Designing a nanobody against an SP-RING-type domain

How does a binder cover a surface that is partly oily and partly polar? Burying nonpolar side chains is generally favorable, but backbone groups and charges that lose their water need new partners. That is the problem posed by this site on a metazoan SP-RING-type domain-containing protein. The effects described here are computed from predicted structures of the interface, and neither structures nor outcomes are measured.

Target sequence: KRWFQSNNDDSIQQTGILVSLKCPITFKRIQLPARGADCKHIQCFDLQSYLQLNCDRGTWRCPVCNNSAQLEGLEVDQYIWGILSGVNNNKMEVEEITIDPSANWKAHSRETDEEASLSSF

Starting nanobody: QVQLQESGGGLVQAGGSLRLSCAVSGITVSDYIMYWYRQAPGKQRELVAIITISGLTGYADSAKGRFTISRDNTKNTVYLQMDNLKPEDTAVYYCNALRGYEQYWGQGTQVTVSS

Co-folded model of the target and the binder:
């Protein structure tokens, strides 16, 4: 039940979930992926962006789930951080990844200038 | 059981507007992060807009200022208002719901913008 329904009748859902590497606050690539200790979602936000959002009169609530995400409870997601570090070190233009139930991941590249099939689901 | 059904696509002249709807059943949209993605022929799928559980919205640079995502919890529906459309906006648009490790996709609606 953790895996998603198939798309329409012409496509097959991948066996993993699609996760964005963009911060929901800034819509830019996450540099240091964070969540609050009580967050129950794989989507991370960028730590620095979250701190800037809250440094003046912030409510310290997760921008994804709205649970309390106080400074002392913030956690850096080591798994996503490893992926982002690899993407950054290899200068890959990757905005999305697919993560399967075994925690393996696959990047979805944007770099092609050739025509490609639309139906890869 | 869970269904996300996009509608509102079609053919429109450049500069025109369309409003996409994602009618959702089987889940409550306010419990999920809701996304709009699009995919044009020969291109990688692109995230266009997000509305988080907390109601925070975000947009790709290509859409900012022209597109507005919104959510109507009483109709369990998410919208994408698209204004000042350009031929580059031509694509199939998909809504997506994500919570934890649950992810659901709609079937997509075609948007074609002619010059």
């Amino acid at each position: 039940k953790r895996w998603f329904q198939s798309n329409n009748d012409d496509s097959i859902q991948q066996t993993g979930i699609l996760v964005s590497l963009k911060c929901p606050i800034t819509f830019k690539r996450i540099q240091l992926p964070a969540r609050g200790a009580d967050c129950k979602h794989i989507q991370c936000f960028d730590l620095q962006s979250y701190l800037q959002l809250n440094c003046d009169r912030g409510t310290w609530r997760c921008p994804v789930c709205n649970n309390s995400a106080q400074l002392e409870g913030l956690e850096v997601d080591q798994y996503i951080w490893g992926i982002l570090s690899g993407v950054n070190n290899n200068k890959m233009e990757v905005e999305e990844i697919t993560i399967d139930p075994s925690a393996n991941w696959k990047a979805h590249s944007r770099e092609t200038d050739e025509e490609a099939s639309l139906s890869s689901f | 059981q869970v269904q996300l059904q996009e509608s509102g696509g079609g053919l429109v002249q450049a500069g025109g507007s369309l409003r996409l709807s994602c009618a959702v059943s089987g889940i409550t949209v306010s419990d999920y992060i809701m996304y709009w993605y699009r995919q044009a022929p020969g291109k990688q799928r692109e995230l266009v807009a997000i509305i988080t559980i907390s109601g925070l919205t975000g947009y790709a640079d290509s859409a900012k200022g022209r597109f507005t995502i919104s959510r109507d919890n009483t109709k369990n529906t998410v919208y994408l208002q698209m204004d000042n459309l350009k031929p580059e906006d031509t694509a199939v648009y998909y809504c997506n719901a994500l919570r934890g490790y649950e992810q659901y996709w709609g079937q997509g609606t075609q948007v074609t913008v002619s010059s």

Numbering runs sequentially along each chain, without antibody-specific conventions. Initially, the binder's CDR1 meets target Q43 and V64, its CDR2 lies against target I25, F27 and the P63–N66 loop, and its CDR3 reaches target I17, L18 and I42. The framework also contacts target L18, F27 and E96. Every mutation is in the binder, and each step is built on and compared with the reference, the best design so far.

1. What happens when Y101R puts a positive charge in CDR3? Result: The mutation is predicted to be severely damaging. Y101 packs against target I17 and I42, whereas the arginine variant has no reliable binding pose. These isoleucines offer a charge no partner, which may explain the loss. The starting design remains the reference.

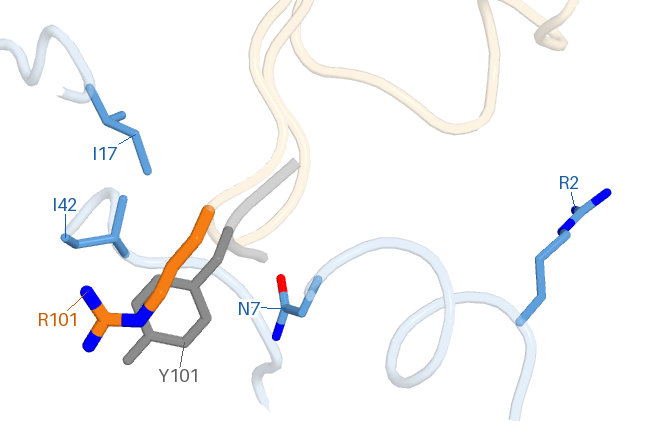
Y101R beside target I17 and I42, with the old side chain gray, the new one orange and target residues blue. Each close-up shows one of several predicted models, with close polar atoms joined by dashes; the discussion ignores those that don't recur across predictions.

2. How does CDR3 respond to Y101L together with Q103D? Result: The pair is predicted to destabilize the complex greatly, and is dropped. Besides the packing of Y101, the reference has Q103 lying against target I17 and L18 and hydrogen bonding to the L18 backbone. The variant cannot be placed with confidence. Aspartate is shorter than glutamine and lacks its amide donor, but this step alone cannot apportion blame.

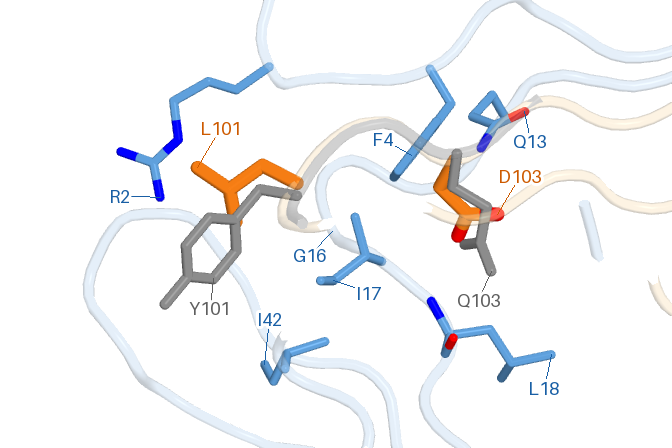
Y101L and Q103D, laid onto the earlier pose, with target I17, L18 and I42.

3. What does Y59K do at the end of CDR2? Result: It is predicted to be damaging. Y59 only grazes target F27, yet with lysine the binding pose becomes uncertain. So faint a contact does not explain the outcome, and the ring may instead support the binder's own structure. Tyrosine stays.

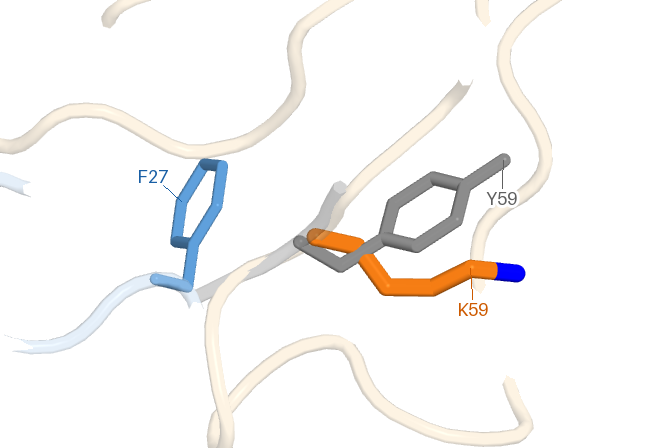
Y59K with target F27.

4. How does the CDR3 mutation Y101P fare? Result: A large destabilization of the complex is predicted. The tyrosine ring that covers target I17 and I42 is gone, and no dependable pose emerges. Proline is nonpolar, but its short reach and constrained backbone probably suit this position poorly. The reference is unchanged.

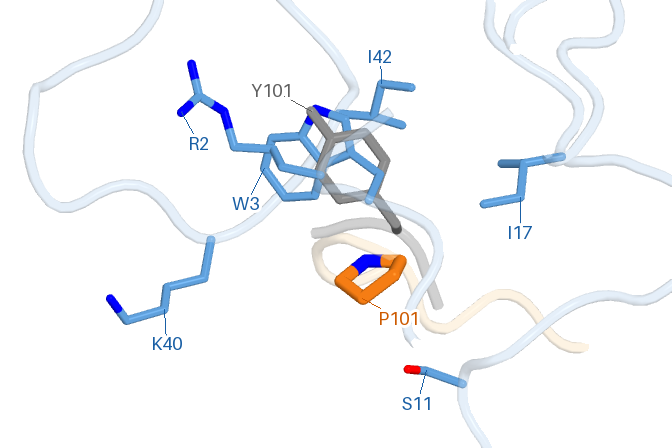
Y101P with nearby target residues, including I17, K40 and I42.

5. What follows when S54F places an aromatic ring in CDR2? Result: The change is predicted to be highly damaging and is discarded. S54 sits against target P63 and N66 and hydrogen bonds to the P63 backbone. The phenylalanine variant has no trustworthy pose, plausibly because a ring needs more room than this close approach allows.

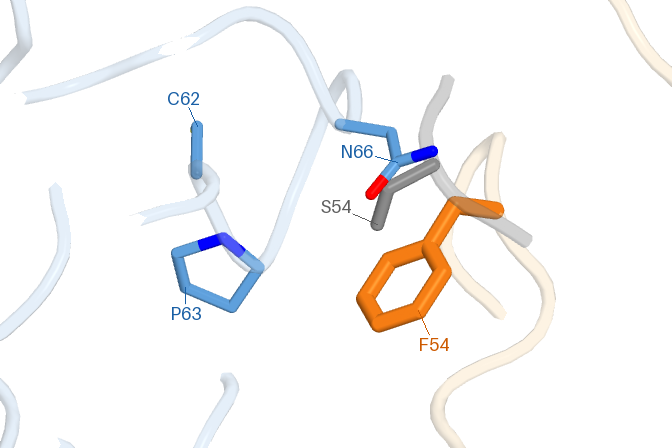
S54F beside target C62, P63 and N66.

6. What is the effect of L98D, near the base of CDR3? Result: It is predicted to destabilize the complex strongly. L98 makes no persistent target contact, yet aspartate leaves the pose unresolved, so lost contacts offer no explanation. A charge here might disturb the loop or be poorly solvated near the interface. Leucine is retained.

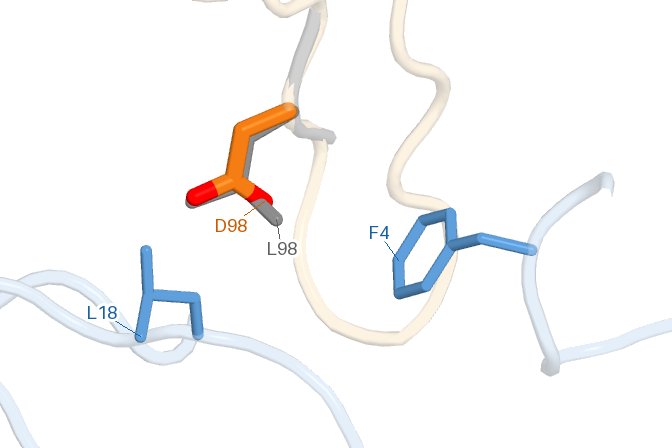
L98D, laid onto the earlier pose, with target F4 and L18.

7. What does Y101L do on its own? Result: The mutation is predicted to be tolerated, with essentially no change. Leucine still packs on target I17, though it gives up I42. A hydrophobic side chain with enough reach therefore seems sufficient, and the damage in step 2 points to Q103D, alone or in combination. With nothing gained, the reference keeps Y101.

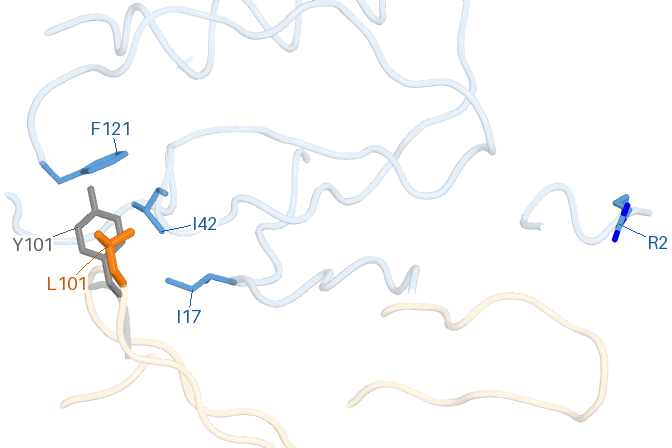
Y101L with target residues including I17 and I42.

8. How does I33V, which removes one carbon from a CDR1 side chain, turn out? Result: It is predicted to be very damaging. I33 rests on target Q43 and V64, while the valine variant yields no convincing pose. The chemistry is so similar that a need for close fit is the likely reading, although no reliable structure confirms it. I33 stays.

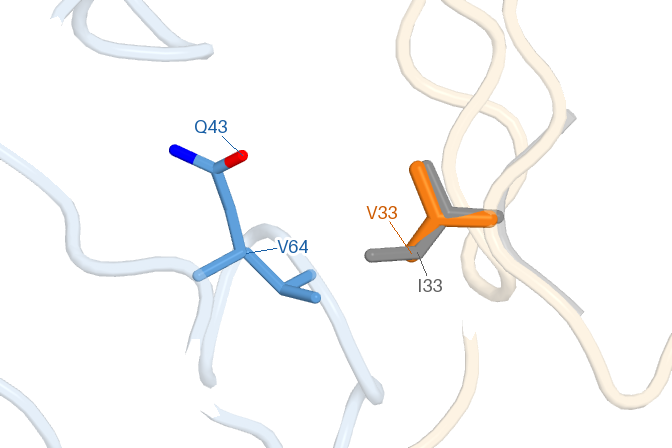
I33V with target Q43 and V64.

9. What happens when G58D gives a CDR2 glycine a side chain? Result: The complex is predicted to be greatly destabilized, and the mutation is set aside. G58 lightly brushes target F27, and with aspartate the pose is in doubt. A carboxylate may be unwelcome beside an aromatic ring and the backbone carbonyls of the target loop.

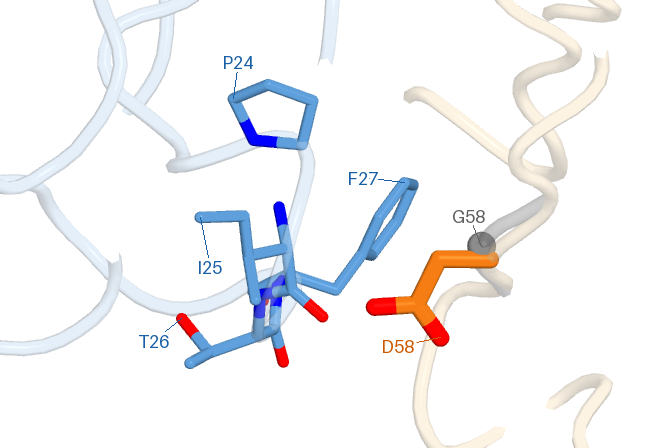
G58D, laid onto the earlier pose, with target P24, I25, T26 and F27.

10. What comes of combining I33E in CDR1 with L98D in CDR3? Result: Together they are predicted to be severely damaging, and neither is kept. Glutamate replaces the isoleucine that packs on target Q43 and V64, and no secure pose is found. Because L98D alone already does great harm, we cannot tell what I33E adds.

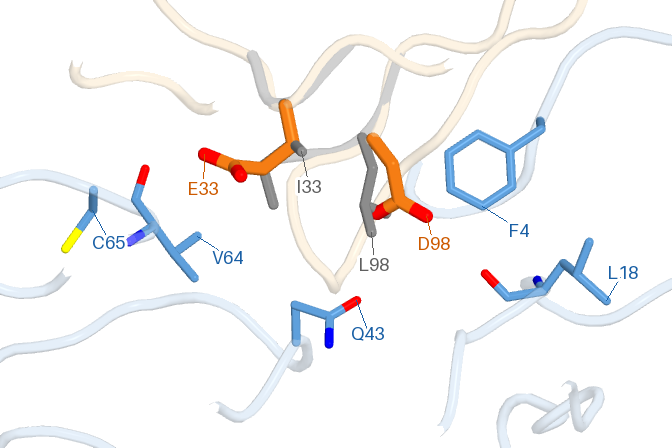
I33E and L98D, laid onto the earlier pose, with target residues including L18, Q43 and V64.

11. How does CDR2 take the flexible, charged side chain of S54R? Result: Here the prediction is a large destabilization. The serine's contacts with target P63 and N66 give way to an uncertain pose. Arginine and phenylalanine differ in chemistry but share bulk, which suggests that size is the problem. The starting design is still the reference.

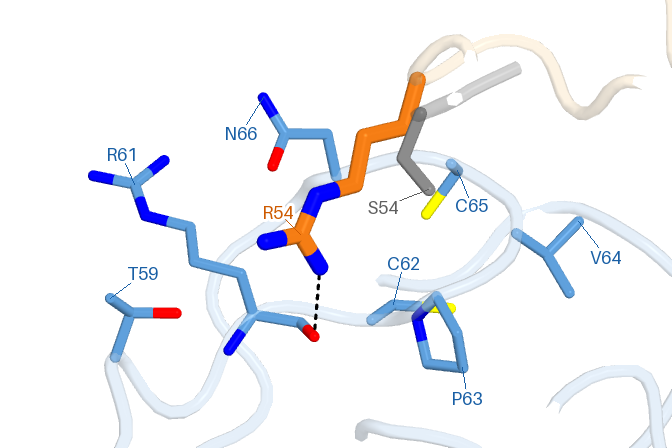
S54R beside the target loop from R61 to N66.

12. What do Y59F in CDR2 and G100N in CDR3 do together? Result: They are predicted to stabilize the complex, and both enter the reference. F59 skims target F27 just as tyrosine does. Where G100 only brushes target I17 and K40–I42, N100 packs on K40 and forms a backbone-to-backbone hydrogen bond with it. Elsewhere, binder Q44 gains packing on target R110, while binder E102 packs on target Q5 and binder Y104 hydrogen bonds to it. The binder may be settling differently as a whole, and neither mutation can be credited alone.

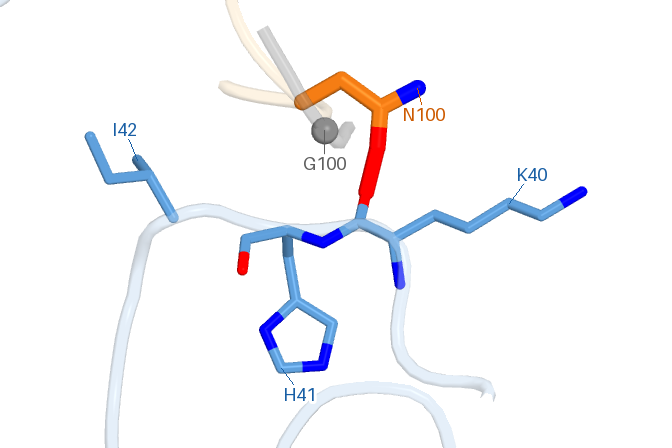
G100N with target K40, H41 and I42.

13. What happens when S54A removes a hydroxyl from CDR2? Result: The mutation is predicted to be advantageous and is carried forward. Alanine gives up serine's hydrogen bond to the target P63 backbone, but packs on P63 and retains both the N66 contact and a backbone hydrogen bond with target V64. A snug methyl group may be worth more here than a hydroxyl that must shed water to bind.

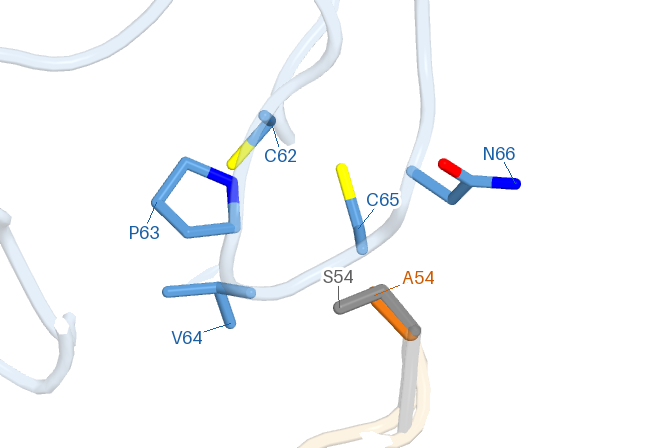
S54A beside the target loop from C62 to N66.

14. How do two lysines, I33K in CDR1 and N100K in CDR3, affect the design? Result: The pair is predicted to be heavily damaging and is not adopted. In the reference, I33 packs on target Q43 and V64, and N100 on target K40. The variant has no credible pose. Lost hydrophobic fit at 33 and repulsion from K40 are both plausible, but cannot be separated.

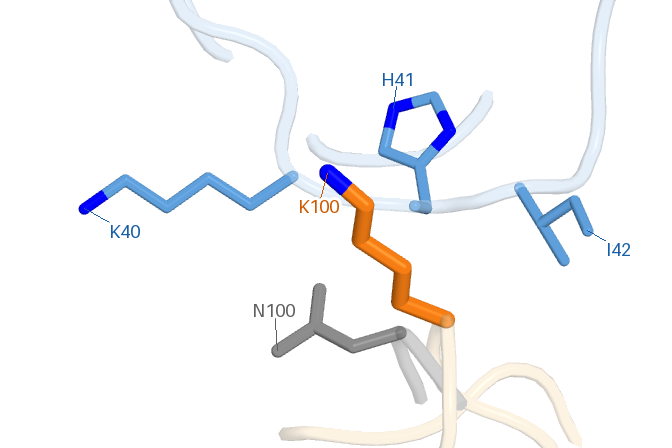
N100K, laid onto the earlier pose, with target K40, H41 and I42.

15. What about L98M, which exchanges one hydrophobic CDR3 residue for another? Result: It is predicted to destabilize the complex. In the current reference L98 grazes target I17, L18 and I42, and methionine similarly grazes L18, I42 and Q43. These contacts explain little. Leucine's branched shape may support the loop better, and it stays.

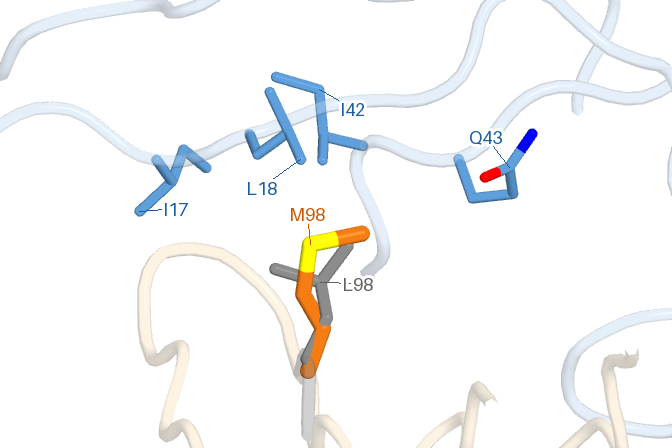
L98M with target I17, L18, I42 and Q43.

16. What follows from enlarging a CDR2 side chain with I50F? Result: The change is predicted to be strongly damaging, so I50 remains. Phenylalanine keeps the contact with target F27 and adds target P24, but binder L56 loses its packing on target I25. The ring may wedge the surfaces apart, gaining contact locally at a neighbor's expense.

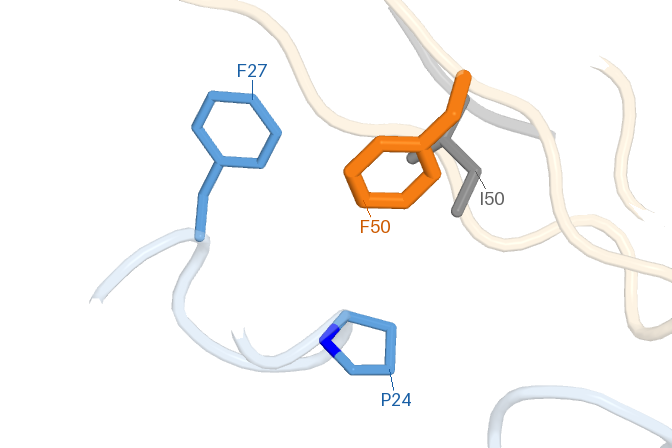
I50F with target P24 and F27.

17. How does G58S fare in CDR2? Result: The mutation is predicted to be advantageous and joins the reference. Glycine makes only glancing contact with target F27, whereas serine packs on it and hydrogen bonds to the backbone of target P24. Unlike the aspartate of step 9, serine is small, neutral and able to donate a hydrogen bond, which probably accounts for the difference.

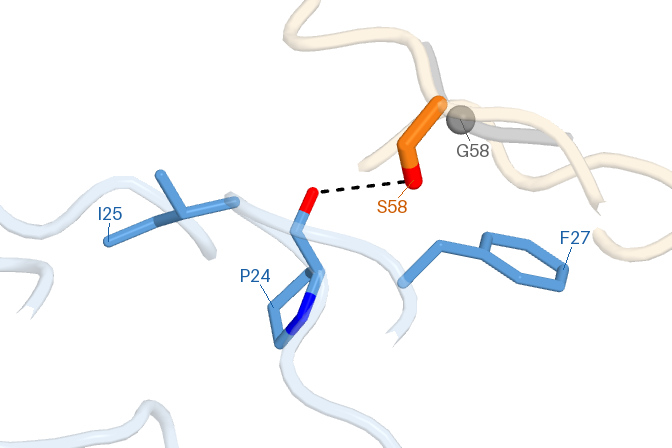
G58S with target P24, I25 and F27.

18. What is the effect of F59L in CDR2 with Q103S in CDR3? Result: The combination is predicted to be damaging, and the reference stands. L59 brushes target F27 much as phenylalanine does. S103 still touches target I17 but loses glutamine's packing and backbone hydrogen bond at target L18. That loss is a reasonable suspect, though F59L may contribute.

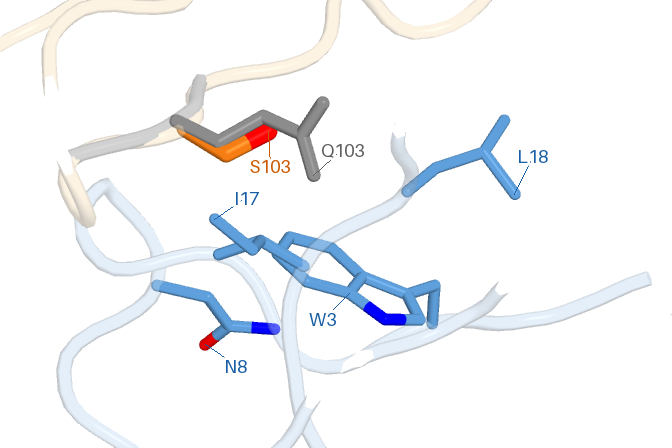
Q103S with target residues including I17 and L18.

The best design is the reference from step 17, carrying S54A, G58S, Y59F and G100N. It is predicted to be far better than the start, with a confidently modelled interface. In it, binder Q44 hydrogen bonds to the backbone of target S109 and R110, while the contact between binder N100 and target K40 is no longer prominent.

Final nanobody: QVQLQESGGGLVQAGGSLRLSCAVSGITVSDYIMYWYRQAPGKQRELVAIITIAGLTSFADSAKGRFTISRDNTKNTVYLQMDNLKPEDTAVYYCNALRNYEQYWGQGTQVTVSS

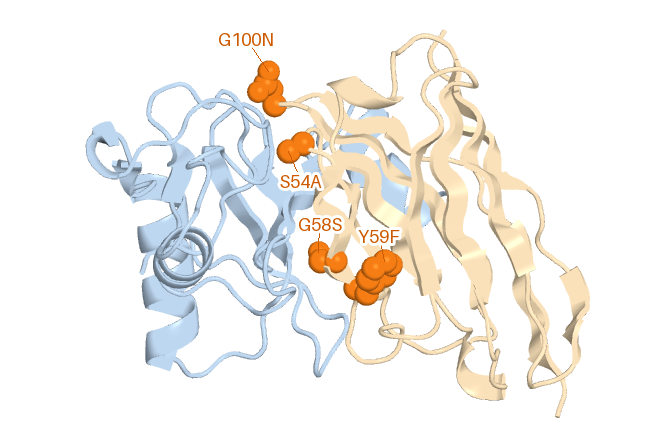
The whole final complex, with the target pale blue, the binder pale orange and side chains that differ from the start as orange spheres.

What does this target want from a binder? At target I17, L18 and I42, the predictions favor a sizeable hydrophobic residue at binder position 101, tyrosine or leucine, and probably the reach of Q103. At target Q43 and V64 they favor I33, for which even valine is a poor substitute. Along the target P63–N66 loop they favor a small alanine at 54, beside the hydrogen bonds from binder T52 and I53. Around target P24–F27 they favor isoleucine at 50 and a small, neutral donor, serine, at 58.

Binder L98 and an aromatic residue at 59 appear worth keeping despite their faint contacts. Binder Y35 bonds to target Q43, Y37 and W105 cover target L18, and R45 forms a salt bridge with target E96, although these positions are not varied. The predictions disfavor bulky side chains at 50 and 54, proline at 101, and the charges tried singly at 54, 58, 59, 98 and 101.